Substitutions in a minibinder against a DUF3795 domain protein

The target is a DUF3795 domain-containing protein from Bacteroidota.

Target sequence: MKNTLISVCGLNCETCEARIATITNDDVLRKKTAEQWQKMFNSPEINPSSINCTGCRMDGVKIAHCNDCKIRSCAQNKGHQTCGDCNDLESCELVSMVHKFSPDALTNLKNIHN

Starting binder sequence: KLEKFMDMLSKVLKKMQKEGFSEDELKDARMFAFVKMRNFRNFVEKHDDEESINKLLDEHRDVMLDFFSDFSDDIAEEFEKQFKKVRQ

In silico complex, binder last:
């Protein structure tokens, strides 16, 4: 597990199909991913050129989800690299939504900062 | 089963769009849907048996219902309707 590929909220970008398609330059995966996300989000603007992402905390292009993410914005405004840098990590109402459904995300953040 | 799960999320989000929830509320729901989609996808890539997948769905049903219920009873009802289709 690469620490730089753990997102601000603790999700693992290593397994994200958008990131994988970007770093491997895989147009088949881009098309498949864009089709699936277009349907799920009801967002016709999603296409193979709009789902490129280098990872939540990496330099480079981001998907709209990352650019619009309240959790990512909060950490950036406070000068944190991840929510694991925040004193309120386990009491936070924003990031707890992620951790309730994905408890591995909290573990990932703790592993980075221990 | 991934396609059914994503279809469920699509229909709940579409109902929220039709009901005119605020942009902030829609962002929250899309964030939640993205997280659930990623979580479910990662699980089914490691476990392809129906029993394990249904167990995961049952374990997380109440959390998802609780999340959608915060928006309205109509959204909670749509989630339950669509969840039954995934669980079939």
């Amino acid at each position: 597990m690469k620490n730089t590929l753990i997102s601000v909220c603790g999700l693992n970008c290593e397994t994200c199909e958008a990131r994988i398609a970007t770093i491997t330059n895989d147009d088949v995966l881009r098309k498949k991913t864009a089709e699936q996300w277009q349907k799920m989000f009801n967002s016709p603007e999603i296409n193979p050129s709009s789902i490129n992402c280098t990872g939540c905390r990496m330099d480079g292009v981001k998907i709209a989800h990352c650019n619009d993410c309240k959790i990512r914005s909060c950490a950036q405004n406070k000068g944190h690299q991840t929510c694991g840098d925040c004193n309120d990590l386990e009491s936070c109402e924003l990031v707890s939504m992620v951790h309730k459904f994905s408890p591995d995300a909290l573990t990932n953040l703790k592993n980075i900062h221990n | 089963k991934l396609e059914k799960f994503m279809d469920m999320l699509s229909k709940v989000l579409k109902k929220m769009q039709k009901e005119g929830f605020s942009e902030d509320e829609l962002k929250d729901a899309r964030m939640f849907a993205f997280v659930k989609m990623r979580n479910f996808r990662n699980f089914v890539e490691k476990h392809d048996d129906e029993e394990s997948i249904n167990k995961l769905l049952d374990e997380h049903r109440d959390v998802m219902l609780d999340f959608f219920s915060d928006f309205s009873d109509d959204i909670a009802e749509e989630f339950e309707k669509q969840f039954k289709k995934v669980r079939q």

Nothing here is measured; every structure and every effect on binding is a computed prediction.

The first candidate is p.Met6Ile + p.Met37Tyr + p.Asn42Leu. In the starting binder, Met6 in helix 1 lies against target Gln36 and Met40. In helix 2, Met37 meets target Trp37 and Met40, and Asn42 hydrogen-bonds to target Thr15. The predicted effect is favorable for binding, and all three substitutions enter the running best. Ile6 adds contact with target Lys39, and Leu42 rests against Thr15. Tyr37 keeps the old contacts and hydrogen-bonds to target Glu17 and Gln36. A ring with a hydroxyl plausibly suits this partly greasy, partly polar patch, though the credit cannot be assigned to one substitution.

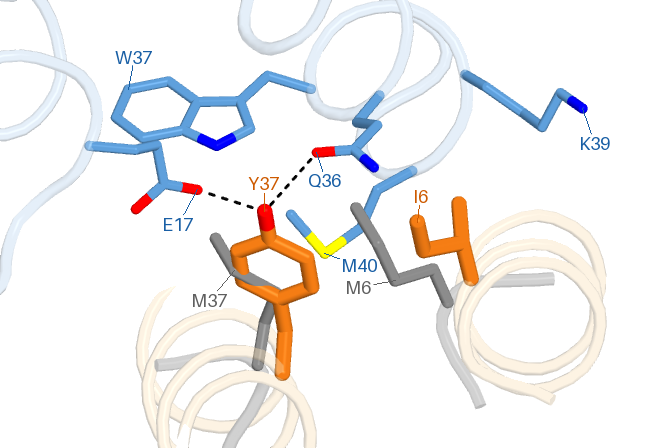
Substitutions p.Met37Tyr and p.Met6Ile beside target Glu17, Gln36, Trp37, Lys39 and Met40, with old side chains gray, new ones orange and target residues blue. Throughout, dashed lines are the polar contacts of just the one model drawn; only those that persist from model to model count as bonds in the text.

Next, p.Lys14Gln changes a helix 1 lysine that leans on target Asn42. Predicted recognition of the target is about equal to that of the running best, which stays unchanged. Gln14 only grazes Asn42, so the lysine's contact probably contributes little.

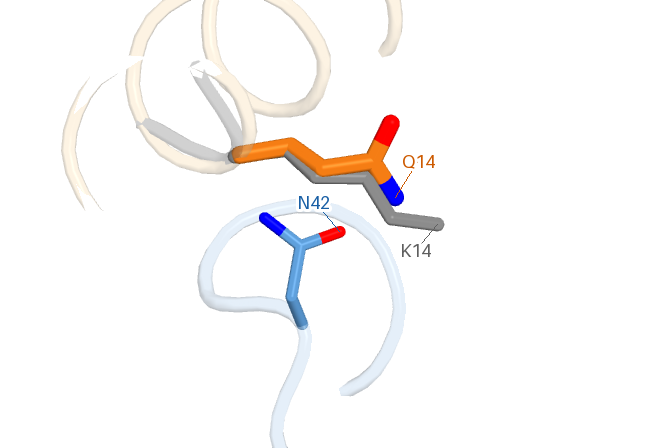
Substitution p.Lys14Gln beside target Asn42.

Candidate p.Leu13Thr + p.Phe34His + p.Asn39Thr alters two binder residues that touch target Phe41: Leu13, and Phe34, which also meets target Trp37. The binder's Asn39 hydrogen-bonds to the backbone of target Phe101. Binding after these substitutions is predicted to be weaker. Thr13 trades Phe41 for hydrogen bonds to target Asn42 and the Met40 backbone, His34 retains both aromatic neighbors, and Thr39 loses its bond. The binder's Ser10 also loses some contacts. Polar groups may be poor replacements for hydrophobic cover on Phe41, although the three effects cannot be separated.

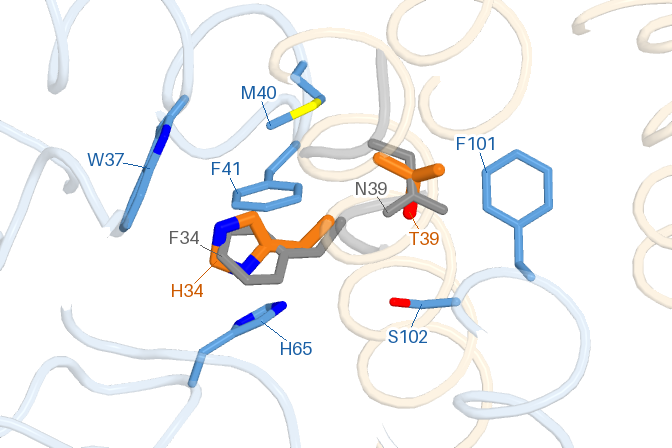
Substitutions p.Phe34His and p.Asn39Thr with target Trp37, Met40, Phe41, His65, Phe101 and Ser102.

In p.Ser10Thr + p.Asn39Lys + p.Arg41Met, the binder's Asn39 changes alongside two well-connected residues. Ser10 nestles against target Lys39 and Met40 and hydrogen-bonds to the Lys39 backbone and to target Asn42. Arg41 forms a salt bridge with target Glu17 and bonds to the backbone of target Thr15. After these substitutions, predicted affinity is much lower. The binder cannot be placed reliably, so its new contacts are unknown. Methionine cannot make a salt bridge and threonine needs more room than serine, but neither is isolated here as the cause.

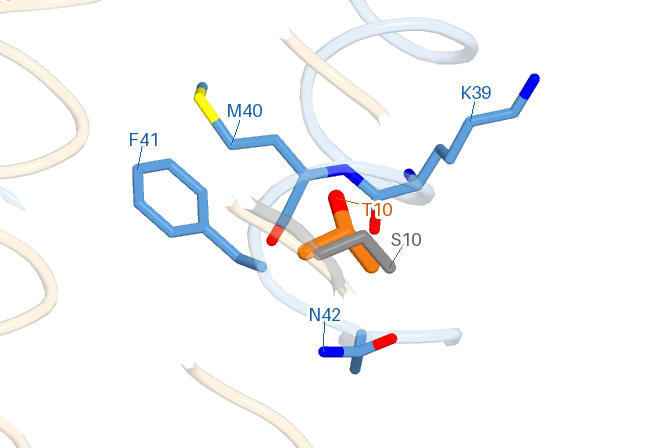
Substitution p.Ser10Thr, with the variant laid onto the earlier design's pose, near target Lys39, Met40, Phe41 and Asn42.

Candidate p.Arg38Met replaces a helix 2 arginine that touches target Leu11 and hydrogen-bonds to target Thr15 and the Asn12 backbone. The computed effect is roughly neutral for binding, and the running best stands. Met38 settles against target Cys16, while binder Met31 and Val35 gain contact with target Val98 and Leu11, respectively. Hydrophobic contact may make up for the lost hydrogen bonds.

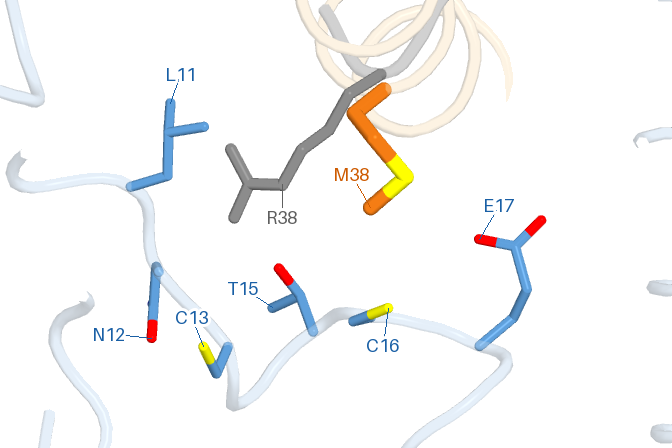
Substitution p.Arg38Met among target Leu11, Asn12, Cys13, Thr15, Cys16 and Glu17.

With p.Asn39Asp, the binder residue bonded to the backbone of target Phe101 becomes negatively charged. Modelled recognition is on a par with the running best, so the substitution is not kept. Asp39 bonds to target Ser102 instead, and binder Lys36 takes up a bond to the Phe101 backbone. One polar arrangement seems to stand in for another.

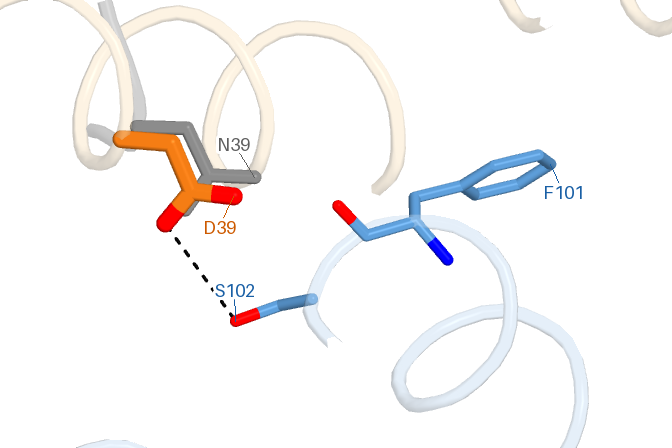
Substitution p.Asn39Asp beside target Phe101 and Ser102.

Candidate p.Glu3Gln removes a charge near the start of helix 1, where the glutamate only brushes target Lys39. Binding after p.Glu3Gln is expected to be about the same, and the running best is retained. Gln3 is just as marginal a contact. Opposite charges this loosely associated probably gain little from each other.

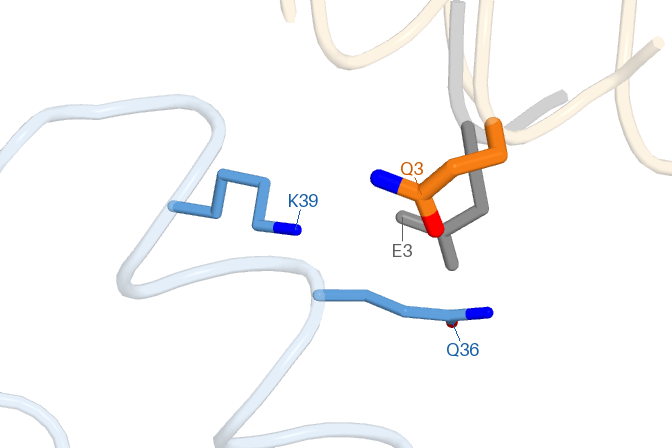
Substitution p.Glu3Gln near target Gln36 and Lys39.

Candidate p.Leu9Gln + p.Phe34Ala + p.Arg41Ala changes binder Leu9, which lies on target Met40, Phe34, which meets target Trp37 and Phe41, and Arg41, the partner of target Glu17. The predicted affinity for the target is far lower. No trustworthy binding arrangement emerges. Alanine can replace neither a buried ring nor a salt bridge, and glutamine makes a greasy contact polar, so the losses may well compound.

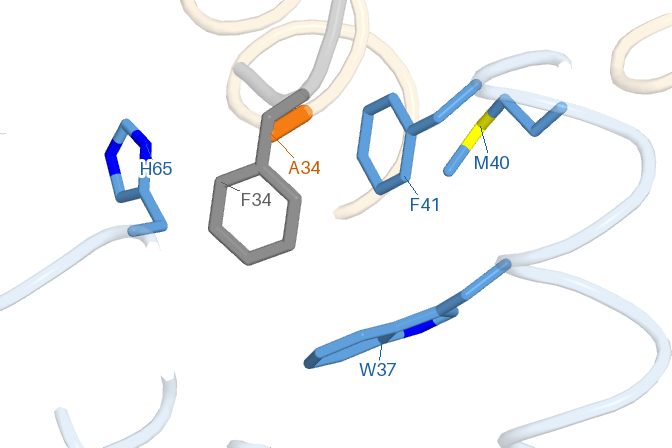
Substitution p.Phe34Ala with target Trp37, Met40, Phe41 and His65.

In p.Asp28Met, the helix 2 residue being replaced forms a salt bridge with target Lys70. The predicted effect is about neutral for binding, leaving the running best in place. Met28 just reaches target Met97, and binder Met31 gains contact with target Ile71 and Val98. Either the salt bridge is worth little, as is common near water, or the added packing offsets its loss.

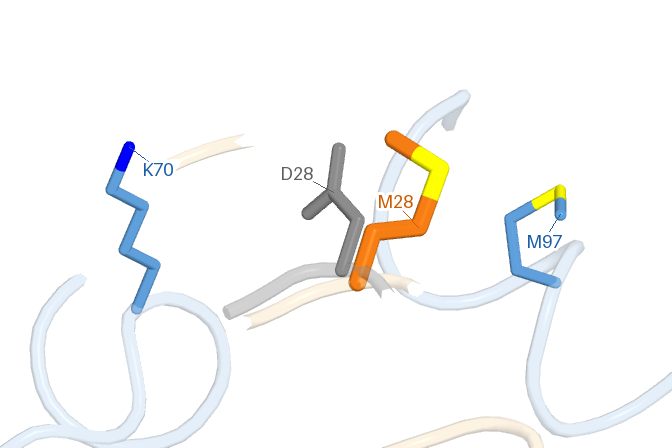
Substitution p.Asp28Met near target Lys70 and Met97.

Candidate p.Ser10Val + p.Asp24Trp + p.Tyr37Ser alters binder Ser10, bonded to target Lys39 and Asn42, and Asp24, which skims target Lys70. It also changes Tyr37, which spans target Glu17, Gln36, Trp37 and Met40. Predicted recognition is far poorer than in the running best. Val10 touches only Lys39, Trp24 finds no lasting partner, and Ser37 scarcely reaches Met40. Binder Leu9 loses Met40 too. The likely cause is the combined loss of hydrogen bonds and packing around that methionine.

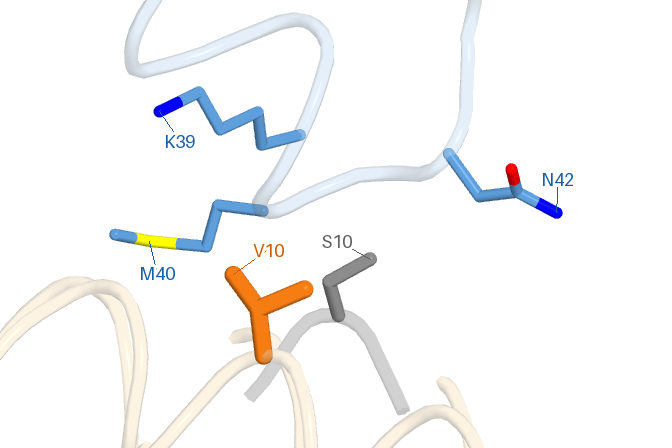
Substitution p.Ser10Val beside target Lys39, Met40 and Asn42.

Candidate p.Lys27Glu reverses the charge of a helix 2 residue in faint contact with target Asp68. Binding after p.Lys27Glu is computed to be much the same, so the lysine stays. Glu27 makes only glancing contact with target His65. Tolerance of either charge suggests that this position contributes little.

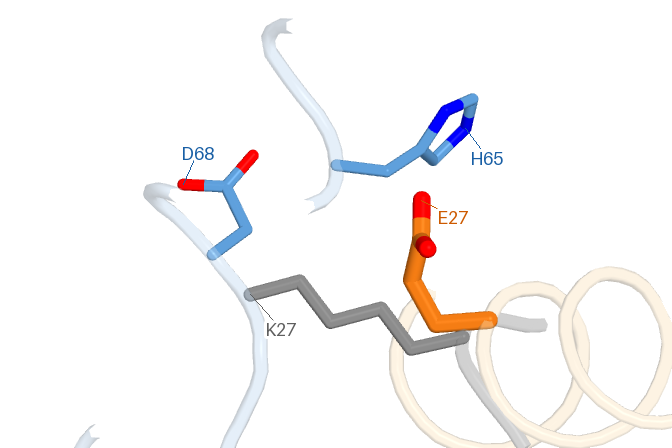
Substitution p.Lys27Glu near target His65 and Asp68.

In p.Leu2Tyr + p.Leu13Gln + p.Arg41Asn, the binder residues concerned are Leu2, which brushes target Gln36, Leu13, which covers target Phe41, and Arg41, which holds target Glu17 and Thr15. Afterward, the predicted affinity is lower. Tyr2 sits more fully against Gln36, but Gln13 leaves Phe41 for a bond to the target's Met40 backbone, and Asn41 hardly reaches Glu17. The lost hydrophobic contact and salt bridge probably outweigh the gains, in unknown shares.

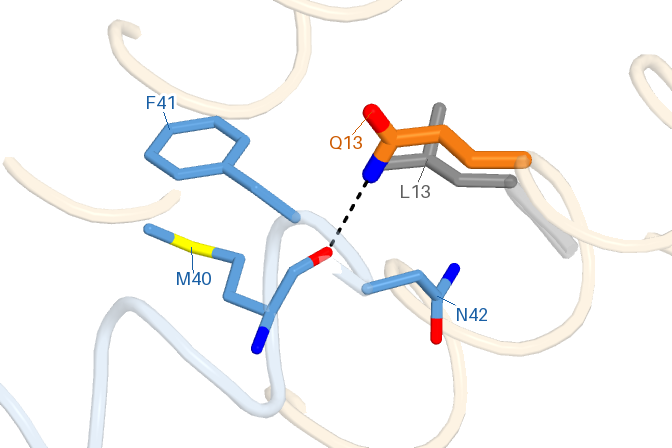
Substitution p.Leu13Gln with target Met40, Phe41 and Asn42.

Candidate p.Ser10Thr, on its own, adds one methyl group to the binder serine that fits against target Lys39, Met40 and Asn42. The predicted effect is strongly unfavorable for binding. Thr10 keeps its contact and backbone bond with Lys39, but loses Met40 and the bonds to Asn42. Since the hydroxyl is still present, the likely problem is space: a branched side chain may keep helix 1 from seating closely. This substitution could by itself account for much of the loss in the earlier combination containing it.

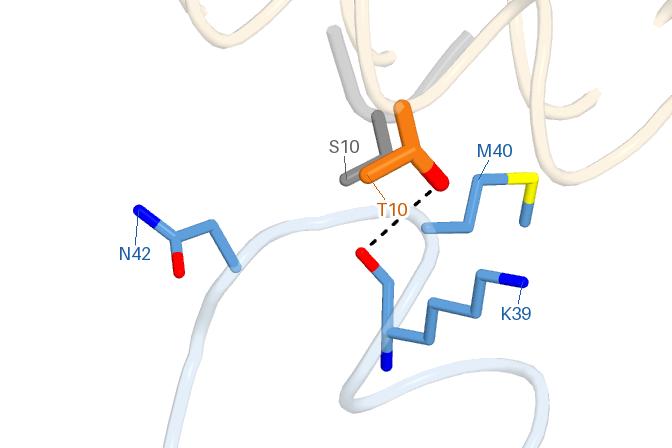
Substitution p.Ser10Thr beside target Lys39, Met40 and Asn42.

Candidate p.Val63Glu moves to helix 3, where the binder's valine touches target Phe101. Recognition is predicted to be about level with the running best, which is kept. Glu63 still lies against the ring, perhaps using its methylene groups while its charge stays in water.

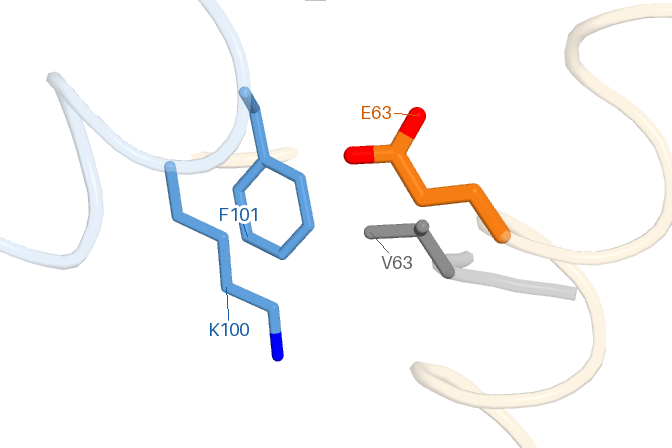
Substitution p.Val63Glu near target Lys100 and Phe101.

Candidate p.Glu3Gln + p.Ser10Asn + p.Val35Ala changes binder Glu3, at the fringe of target Lys39, Ser10, bonded to target Lys39 and Asn42, and Val35, which contacts target Val98 and Phe101. Binding after these substitutions is predicted to be much weaker. The position of the binder becomes too uncertain to read contacts from. As p.Glu3Gln is neutral alone, suspicion falls on crowding by Asn10, lost packing at Ala35, or both.

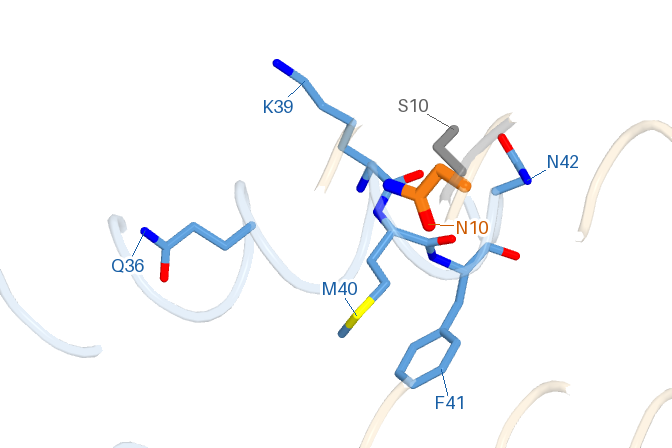
Substitution p.Ser10Asn, with the variant laid onto the earlier design's pose, near target Gln36, Lys39, Met40, Phe41 and Asn42.

Candidate p.Leu9Pro replaces the helix 1 leucine resting on target Met40. After p.Leu9Pro, modelled affinity is lower. Pro9 still touches Met40, but binder Ser10 loses packing with target Lys39, and binder Tyr37 loses packing with target Glu17 and Trp37. Proline lacks the backbone hydrogen that a helix needs, so a local distortion probably unsettles the surrounding contacts.

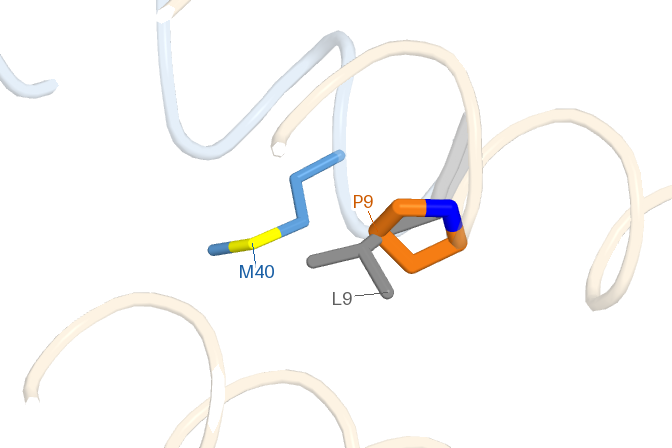
Substitution p.Leu9Pro beside target Met40.

With p.Ala33Glu, a helix 2 alanine that grazes target Met40 becomes larger and charged. The expected effect is essentially neutral for binding, and the running best is unchanged. Glu33 also just grazes Met40, suggesting that it can point away from the interface.

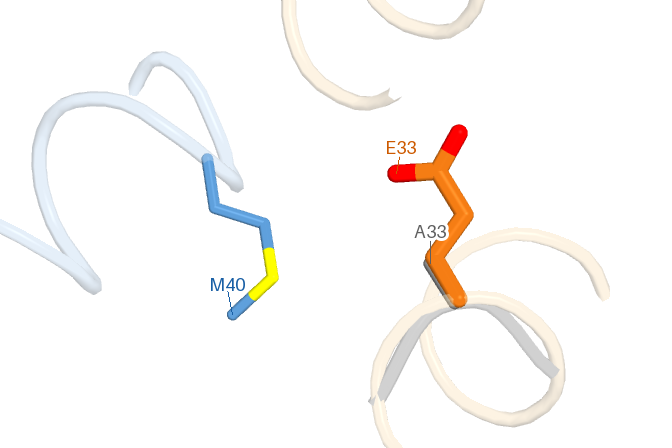
Substitution p.Ala33Glu near target Met40.

Candidate p.Arg61Tyr changes a helix 3 residue with no consistent target contact. Predicted recognition roughly matches the running best, so the arginine remains. Tyr61 finds no regular partner either, which likely explains the lack of effect.

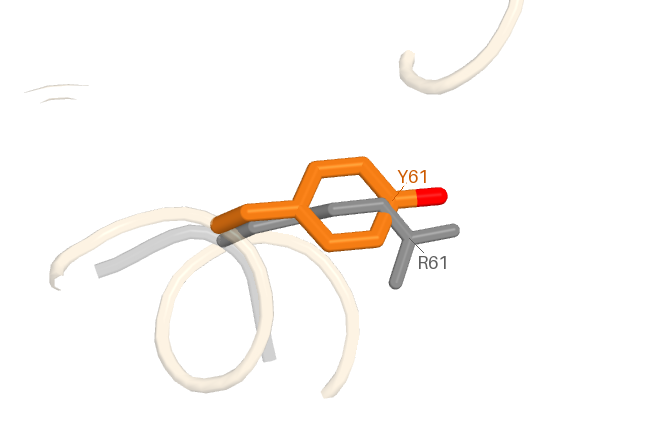
Substitution p.Arg61Tyr, with no target residue close enough to be drawn.

Candidate p.Phe32Val shrinks a helix 2 side chain that lies against target Phe101. Binding after p.Phe32Val is predicted to be stronger, and this becomes the running best. Val32 touches both target Met97 and Phe101. Nearby, binder Met31 gains target Val98, Val35 gains target Ser102, and Lys36 bonds to the Phe101 backbone. The smaller side chain may let the helix settle closer, though similar neighboring gains appear in neutral candidates and do not fully explain the result.

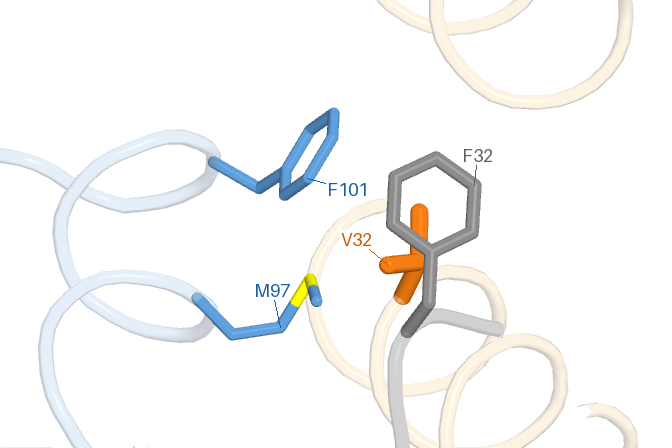
Substitution p.Phe32Val beside target Met97 and Phe101.

The best design overall carries p.Met6Ile + p.Phe32Val + p.Met37Tyr + p.Asn42Leu. It is predicted to bind far better than the starting design, with a confidently modelled interface.

Final binder sequence: KLEKFIDMLSKVLKKMQKEGFSEDELKDARMVAFVKYRNFRLFVEKHDDEESINKLLDEHRDVMLDFFSDFSDDIAEEFEKQFKKVRQ

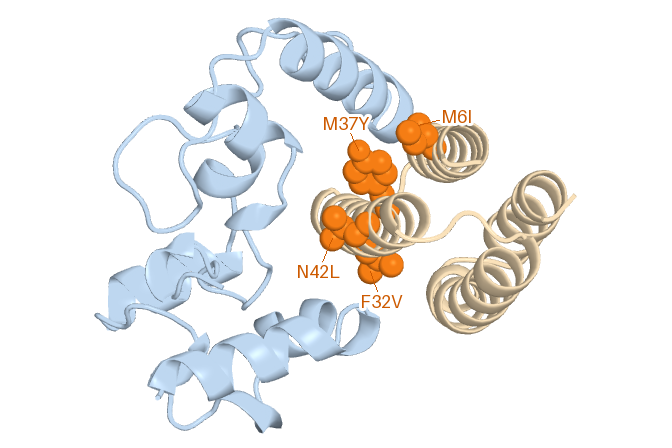
The final complex, with the target pale blue, the binder pale orange and side chains that differ from the start shown as orange spheres.

The predictions favor a close fit around target residues 36 to 42. At binder position 10 they favor serine, small and able to hydrogen-bond; every candidate with something larger there fares much worse. Around it, they favor hydrophobic Ile6, Leu9 and Leu13 and aromatic Phe34 to cover target Trp37, Met40 and Phe41. Tyr37 links this patch to target Glu17, and Arg41 supplies a salt bridge to the same glutamate, with Leu42 against target Thr15. Apart from Ser10 and Leu9, these preferences rest only on combined substitutions.

At the patch around target Met97, Val98 and Phe101, the predictions favor hydrophobic side chains of modest size, with valine preferred to phenylalanine at binder position 32 and Met31 and Val35 alongside. Binder positions 3, 14, 27, 28, 33, 38, 39, 61 and 63 each tolerate the single substitution tried without a clear gain. The changes to avoid, by these predictions, are extra bulk at position 10, proline at position 9, and combinations that strip hydrophobic cover from target Met40 and Phe41 or remove the salt bridge to target Glu17.